Target, a restriction endonuclease from Streptomyces: MISGADPRETTLRTLQTLVHQELNGIDDLEARRSDELRQRMHLAHAVIEHSPSDSPTHDAATGARQASEEQLEEVGRLAAARRQALVRALYDLEVLLTSNERGS

Starting antibody Fv: VH: EVQLVESGGGLVQPKGSLKLSCAASGFTFSNYGMNWVRQAPGKGLEWVARIDSESNNYATYYADSVKDRFTISRDDSQSMLYLQMNNLKTEDTAMYYCVRDNAQYSPGGRFVLLSYWGQGTLVTVSA VL: DIQMTQSTSSLSASLGDRVTISCRASQDISGKLNWYQQKPDGTVKVLIYYASNLASGVPSRFSGSGSGTDYSLTISNLEQEDIATYFCQQYRSTPFTFGGGTKLEIK

The site is mostly helical, with a hydrophobic patch at V87, L90 and Y91 and polar residues such as R13, H20, Q84 and E94. Antibody residues carry the label VH or VL and are numbered sequentially along each chain; unlabelled residues belong to the target. Every structure and outcome here is a computed prediction, untested by experiment. Each design is compared with the template, the best design so far, which is initially the starting Fv.

## Design 1

What does VH R100Q + N102T + S106L do in CDR-H3?

Result: Predicted binding is greatly reduced. In the template, VH R100 forms a salt bridge with E94 and a hydrogen bond to T98, VH N102 grazes E94, and VH S106 rests against H20. The variant cannot be placed reliably. Losing the charge pair is a plausible cause, though the substitutions are not tested separately.

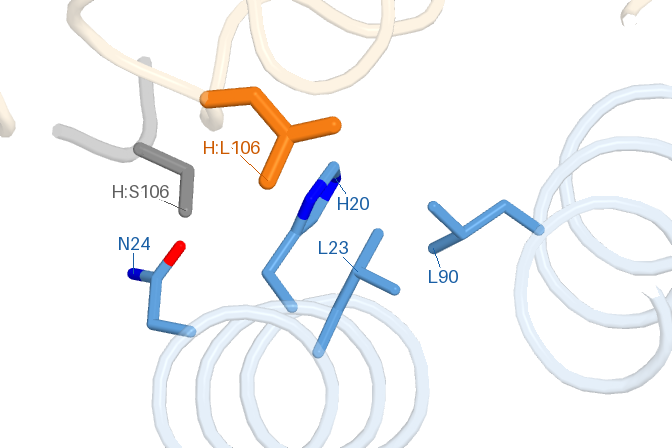
VH S106L near H20, L23 and L90, with the old side chain gray, the new one orange and target residues blue. In every panel, a dashed line is a polar contact in that particular model; the text goes by what most predictions agree on, which may be fewer bonds.

## Design 2

How does VH T28R + N31Q fare in CDR-H1?

Result: The pair is predicted to be tolerated, and the template stays. VH R28 turns a faint contact with E9 into a salt bridge and adds a backbone hydrogen bond to E101, while VH Q31 sits more firmly against R13. VH Y32 gains contact with E101 but loses its hydrogen bond to E94, which may offset the gains.

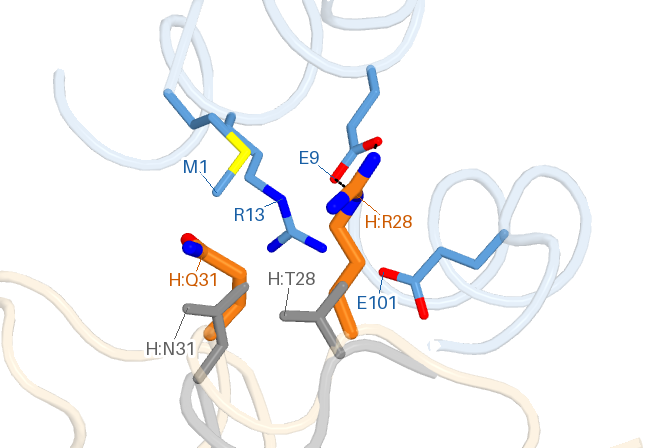
VH T28R + N31Q with M1, E9, R13 and E101.

## Design 3

What follows from VH Y32F + Y116Q, in CDR-H1 and CDR-H3?

Result: Predicted affinity falls sharply. In the template, VH Y32 hydrogen-bonds to R13 and E94, and VH Y116 brushes T98. Phenylalanine lacks the hydroxyl for such bonds, but with no dependable structure for the variant, that explanation is tentative.

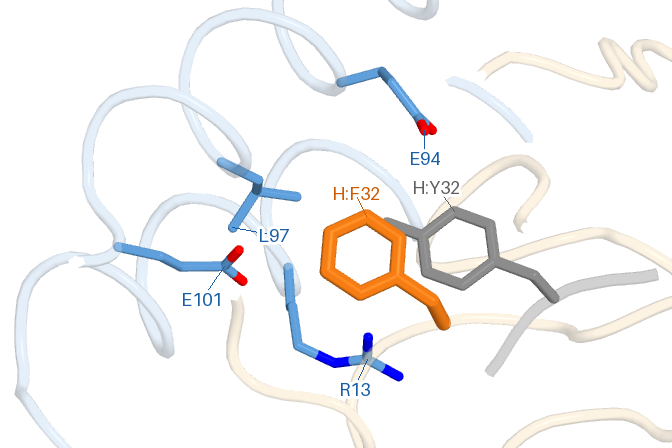
VH Y32F with R13, E94, L97 and E101.

## Design 4

What about VH G108V + Y116I in CDR-H3, with VL Y49A in the framework?

Result: This set is predicted to be very damaging, and no clear binding arrangement emerges. The two original VH residues only skim N24 and T98, whereas VL Y49 lies against V87, R88 and Y91. Alanine probably cannot cover the surface that the ring does.

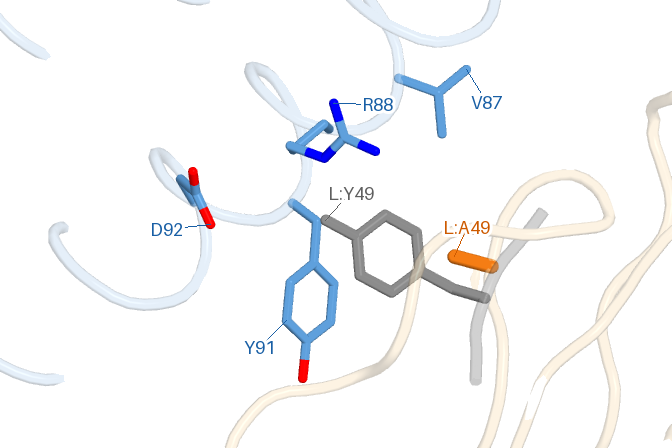
VL Y49A with V87, R88 and Y91.

## Design 5

How does binding respond to VH G109A in CDR-H3 and VL Y50W + S56P in CDR-L2?

Result: The design is much less likely to bind, by the model, and its position is uncertain. In the template, VH G109 lightly touches H20, L23 and N24, VL Y50 covers R83, Q84 and V87, and VL S56 makes a backbone hydrogen bond to Y91. Added bulk could crowd the site, and proline has no backbone NH to donate.

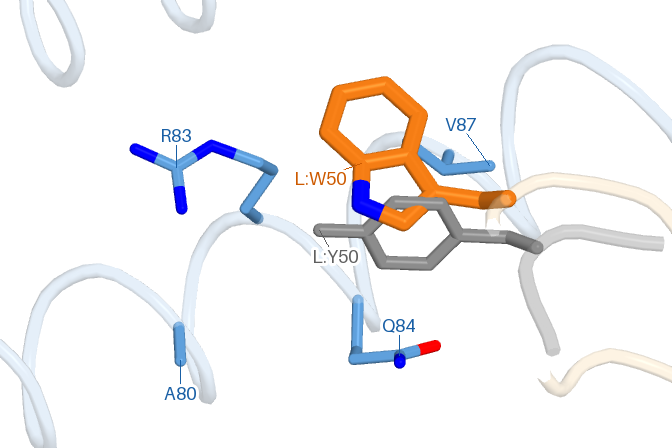
VL Y50W with R83, Q84 and V87.

## Design 6

What is the effect of VL S52R + A55V in CDR-L2?

Result: It is predicted to weaken binding. VL R52 loses serine's hydrogen bond to Q84, while VL V55 presses closer to Y91 and VH Y32 gains contact with E101. The extra packing apparently does not make up for the lost polar contact.

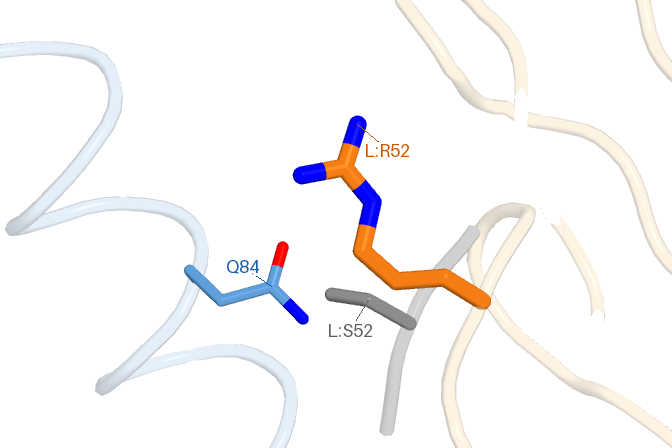
VL S52R beside Q84.

## Design 7

What happens with VH Y32P + Y116V and VL A55E?

Result: Predicted binding drops steeply, with no trustworthy placement. Proline removes the VH Y32 side chain that engages R13 and E94, and VL E55 puts a charge where alanine grazes Y91. Either could matter, as could shrinking VH Y116 beside T98.

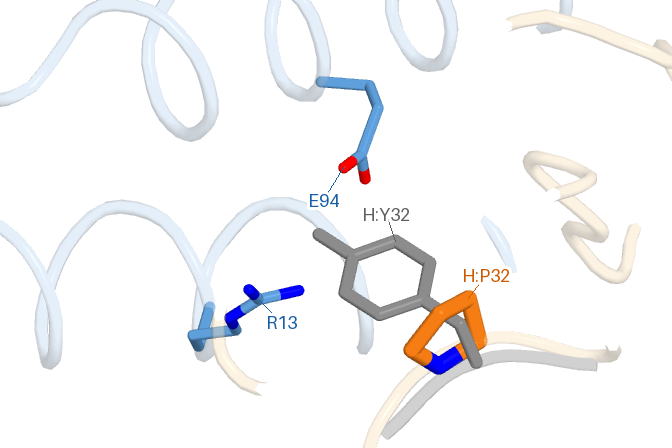
VH Y32P overlaid on the template's pose, with R13 and E94.

## Design 8

How does VH Y105Q + R110H fare in CDR-H3?

Result: Predicted binding is improved, and this design becomes the template. Neither old residue holds a steady contact. Now VH Q105 lies against H20, while VH H110 touches L23 and hydrogen-bonds to D27. Histidine's compact polar ring seems suited to a leucine beside an acid, though both substitutions may contribute.

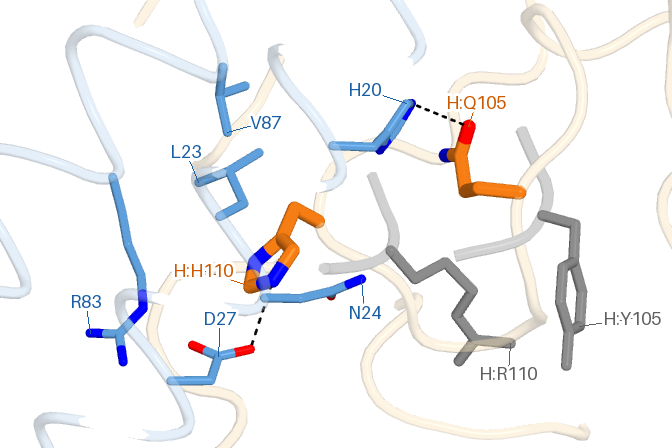
VH Y105Q + R110H with H20, L23, N24 and D27.

## Design 9

What does VH F29Y + R100N + F111Y do across CDR-H1 and CDR-H3?

Result: Predicted affinity falls a long way. The antibody shifts, and VH N100 keeps neither of arginine's bonds to E94 and T98. VH F111 lies on V87, L90 and Y91, but its tyrosine replacement meets H20 and L23 and hydrogen-bonds to N24 and D27. These gains seem not to replace the lost anchoring. VH position 29 makes no steady contact either way.

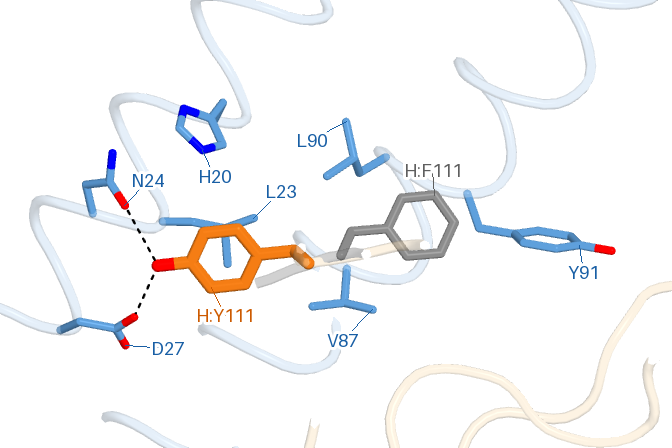
VH F111Y with H20, L23, N24, D27, V87, L90 and Y91.

## Design 10

And VH R100H + N102Q + H110R, all in CDR-H3?

Result: The combination is predicted to be severely damaging and yields no reliable complex. It alters both VH R100 and VH N102 at E94, and removes the histidine that binds D27. Mostly uncharged, VH H100 is probably a poor substitute in a salt bridge.

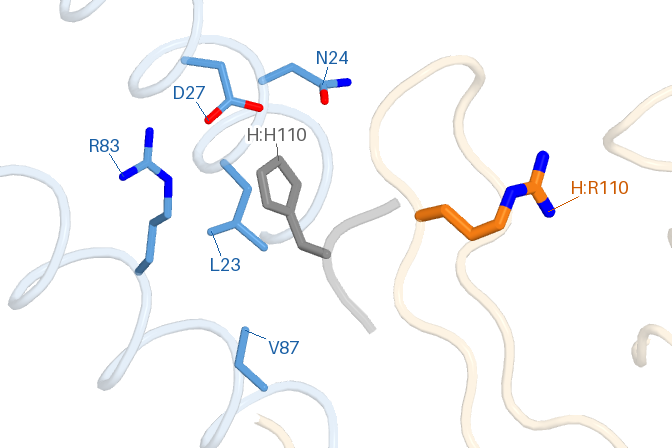
VH H110R overlaid on the template's pose, with L23, N24 and D27.

## Design 11

What comes of VH A103L + L113N in the same loop?

Result: Predicted binding is much reduced, and the placement is unresolved. VH A103 just reaches Q16 and E94, where leucine may not fit. VH L113 leans on Y91, whose ring likely prefers a hydrophobic partner to asparagine.

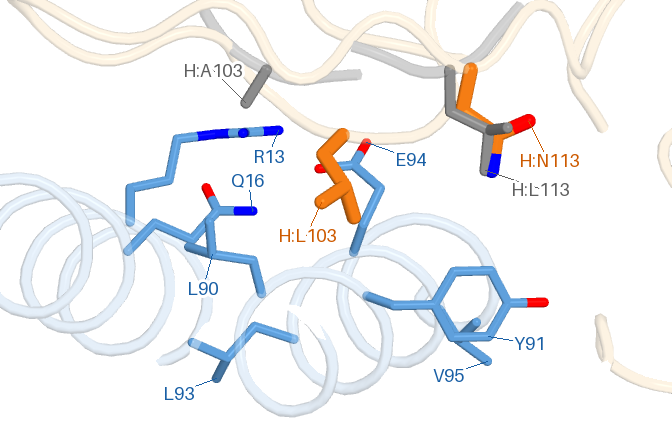
VH A103L + L113N overlaid on the template's pose, with Q16, Y91 and E94.

## Design 12

How do VH R100T + F111Y and VL Y50F behave together?

Result: They are predicted to weaken binding. The antibody sits differently, and all three positions lose their steady contacts: VH 100 with E94 and T98, VH 111 with the hydrophobic patch, and VL 50 with R83, Q84 and V87. The contacts do not reveal which substitution drives the move.

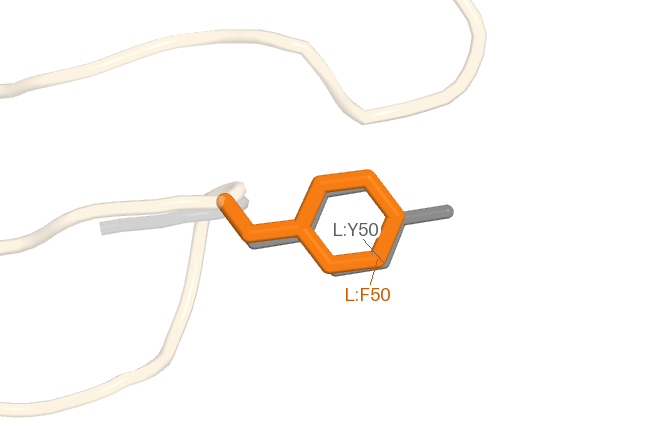
VL Y50F, with the template overlaid on this design's pose.

## Design 13

What about VH Y32F with VL A55F?

Result: Binding becomes far less likely, by the model. VH F32 still touches E94 but loses the hydrogen bonds to R13 and E94. VL F55 contacts Y91, as alanine does, while VH L113 loses its hold there. Both the missing hydroxyl and crowding around Y91 are plausible causes.

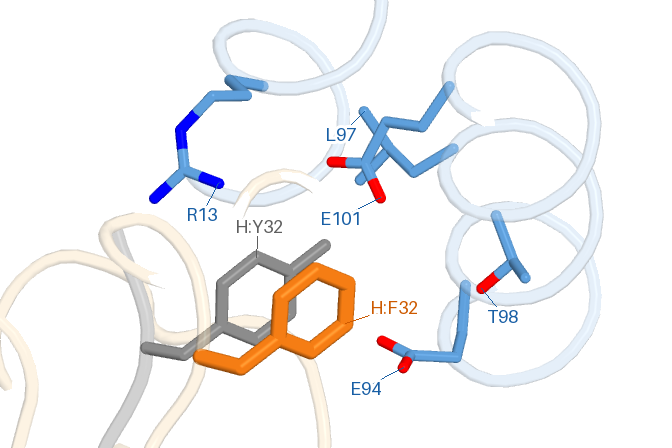
VH Y32F with R13, E94, T98 and E101.

## Design 14

What follows from VH G26A + T28R in CDR-H1, with VL Y49E?

Result: Predicted affinity falls sharply. The antibody adopts another pose in which none of the new residues makes steady contact. The VH T28 hydrogen bond to E9 is gone, as is the VL Y49 packing against V87, R88 and Y91. Since VH T28R is tolerated in design 2 and VH G26 has no steady contact, the lost ring is the likeliest suspect.

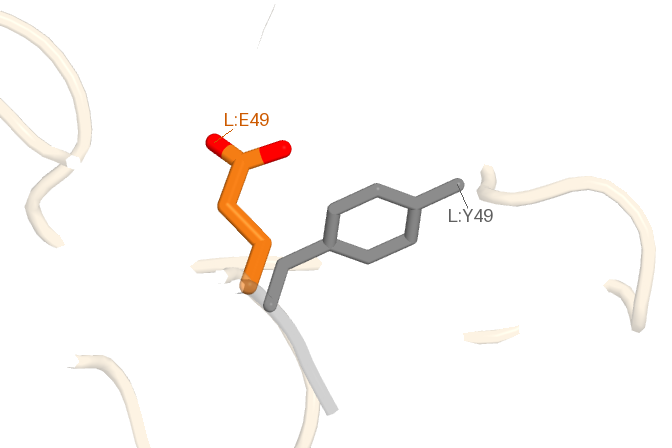
VL Y49E, with the template overlaid on this design's pose.

## Design 15

What is the effect of VH A103E with VL Y50R + S56R?

Result: Predicted binding is reduced. The pose changes, and none of the new charges finds a lasting partner. VL position 50 leaves R83, Q84 and V87, and VL position 56 leaves Y91. In the old pose, VH E103 would lie near E94 and VL R50 near R83, so repulsion may contribute.

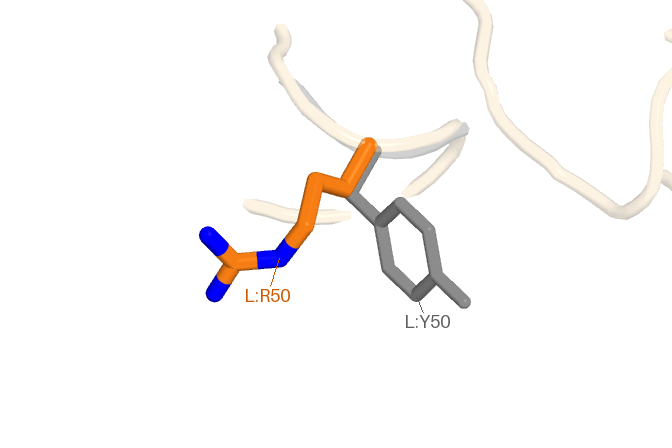
VL Y50R, with the template overlaid on this design's pose.

## Design 16

How do VH S53P + H110R and VL N53H fare?

Result: They are predicted to be damaging. VH R110 loses histidine's contacts with L23 and D27, consistent with design 8. In CDR-L2, VL H53 keeps a hydrogen bond to Q84 and adds packing, but VL S52 loses its own bond there. VH position 53, in CDR-H2, has no steady contact before or after.

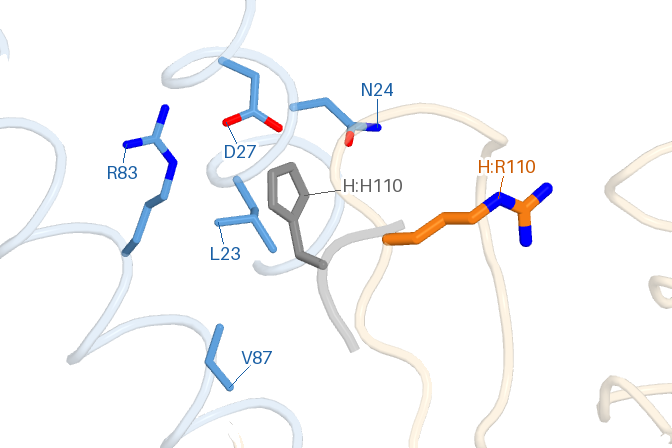
VH H110R with L23, N24 and D27.

## Design 17

What does VL Y49D + Y50W + S56F do?

Result: It is predicted to weaken binding greatly, leaving no credible pose. The original residues together cover R83, Q84, V87, R88 and Y91. A short acid probably suits this partly hydrophobic surface poorly, and the two bulkier residues may not fit.

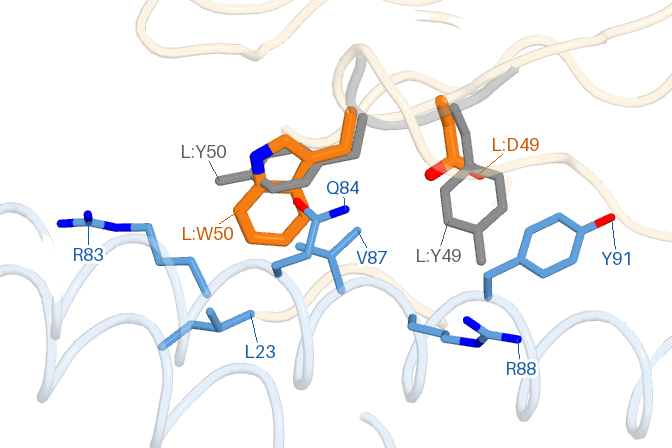
VL Y49D + Y50W overlaid on the template's pose, with R83, Q84, V87, R88 and Y91.

## Design 18

What happens with VH T28Y + F111G and VL S56Q?

Result: Predicted affinity rises, and this design becomes the template. VH Y28 trades threonine's hydrogen bond to E9 for packing against M1, S3, E9 and E101, plus a backbone hydrogen bond to E101, which VH Y32 now also binds. VL Q56 keeps the backbone bond to Y91 and reaches V95. VH G111 gives up the hydrophobic patch apart from a faint touch on L90. The new contacts may outweigh that loss, or glycine may relax the loop.

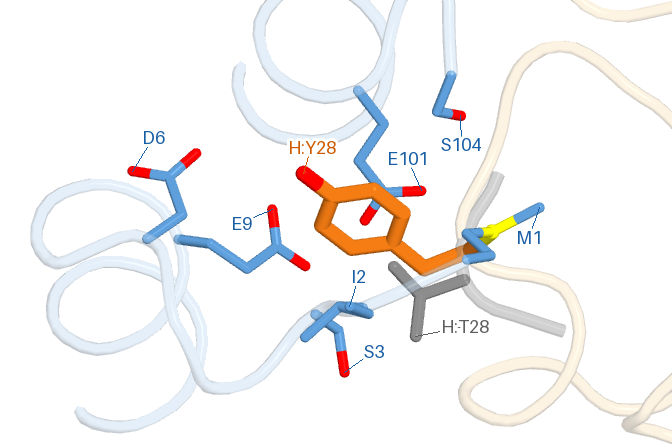
VH T28Y with M1, S3, E9 and E101.

## The best design

Design 18 is the best overall, with predicted binding far better than at the start and a moderately confident interface. It carries VH T28Y + Y105Q + R110H + F111G and VL S56Q.

Its sequence: VH: EVQLVESGGGLVQPKGSLKLSCAASGFYFSNYGMNWVRQAPGKGLEWVARIDSESNNYATYYADSVKDRFTISRDDSQSMLYLQMNNLKTEDTAMYYCVRDNAQQSPGGHGVLLSYWGQGTLVTVSA VL: DIQMTQSTSSLSASLGDRVTISCRASQDISGKLNWYQQKPDGTVKVLIYYASNLAQGVPSRFSGSGSGTDYSLTISNLEQEDIATYFCQQYRSTPFTFGGGTKLEIK

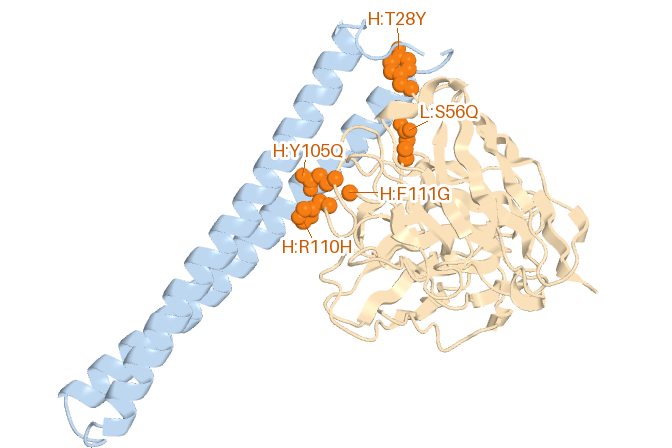
The final complex, with the target pale blue, the antibody pale orange and substituted side chains as orange spheres.

## What does this target want from a binder?

Substitutions always come in groups here, so preferences at single positions are inferred. The predictions favor keeping a positive VH R100 against E94 and T98, and a hydrogen-bonding VH Y32, whose partner in the best design is E101. They favor aromatic VL Y49 and VL Y50 and hydrophobic VH L113 over the surface around V87 and Y91, with small polar VL S52 and VL N53 at Q84.

Predicted gains come around this core: an aromatic VH Y28 by the target's N-terminus, VH Q105 at H20, VH H110 at L23 and D27, and a longer neutral VL Q56 reaching V95. The ring at VH 111 is dispensable in that setting.

The predictions disfavor designs that remove the E94 salt bridge or the VH Y32 hydroxyl, make VL 49 small or acidic, enlarge VL 55, or put a polar residue at VH 113.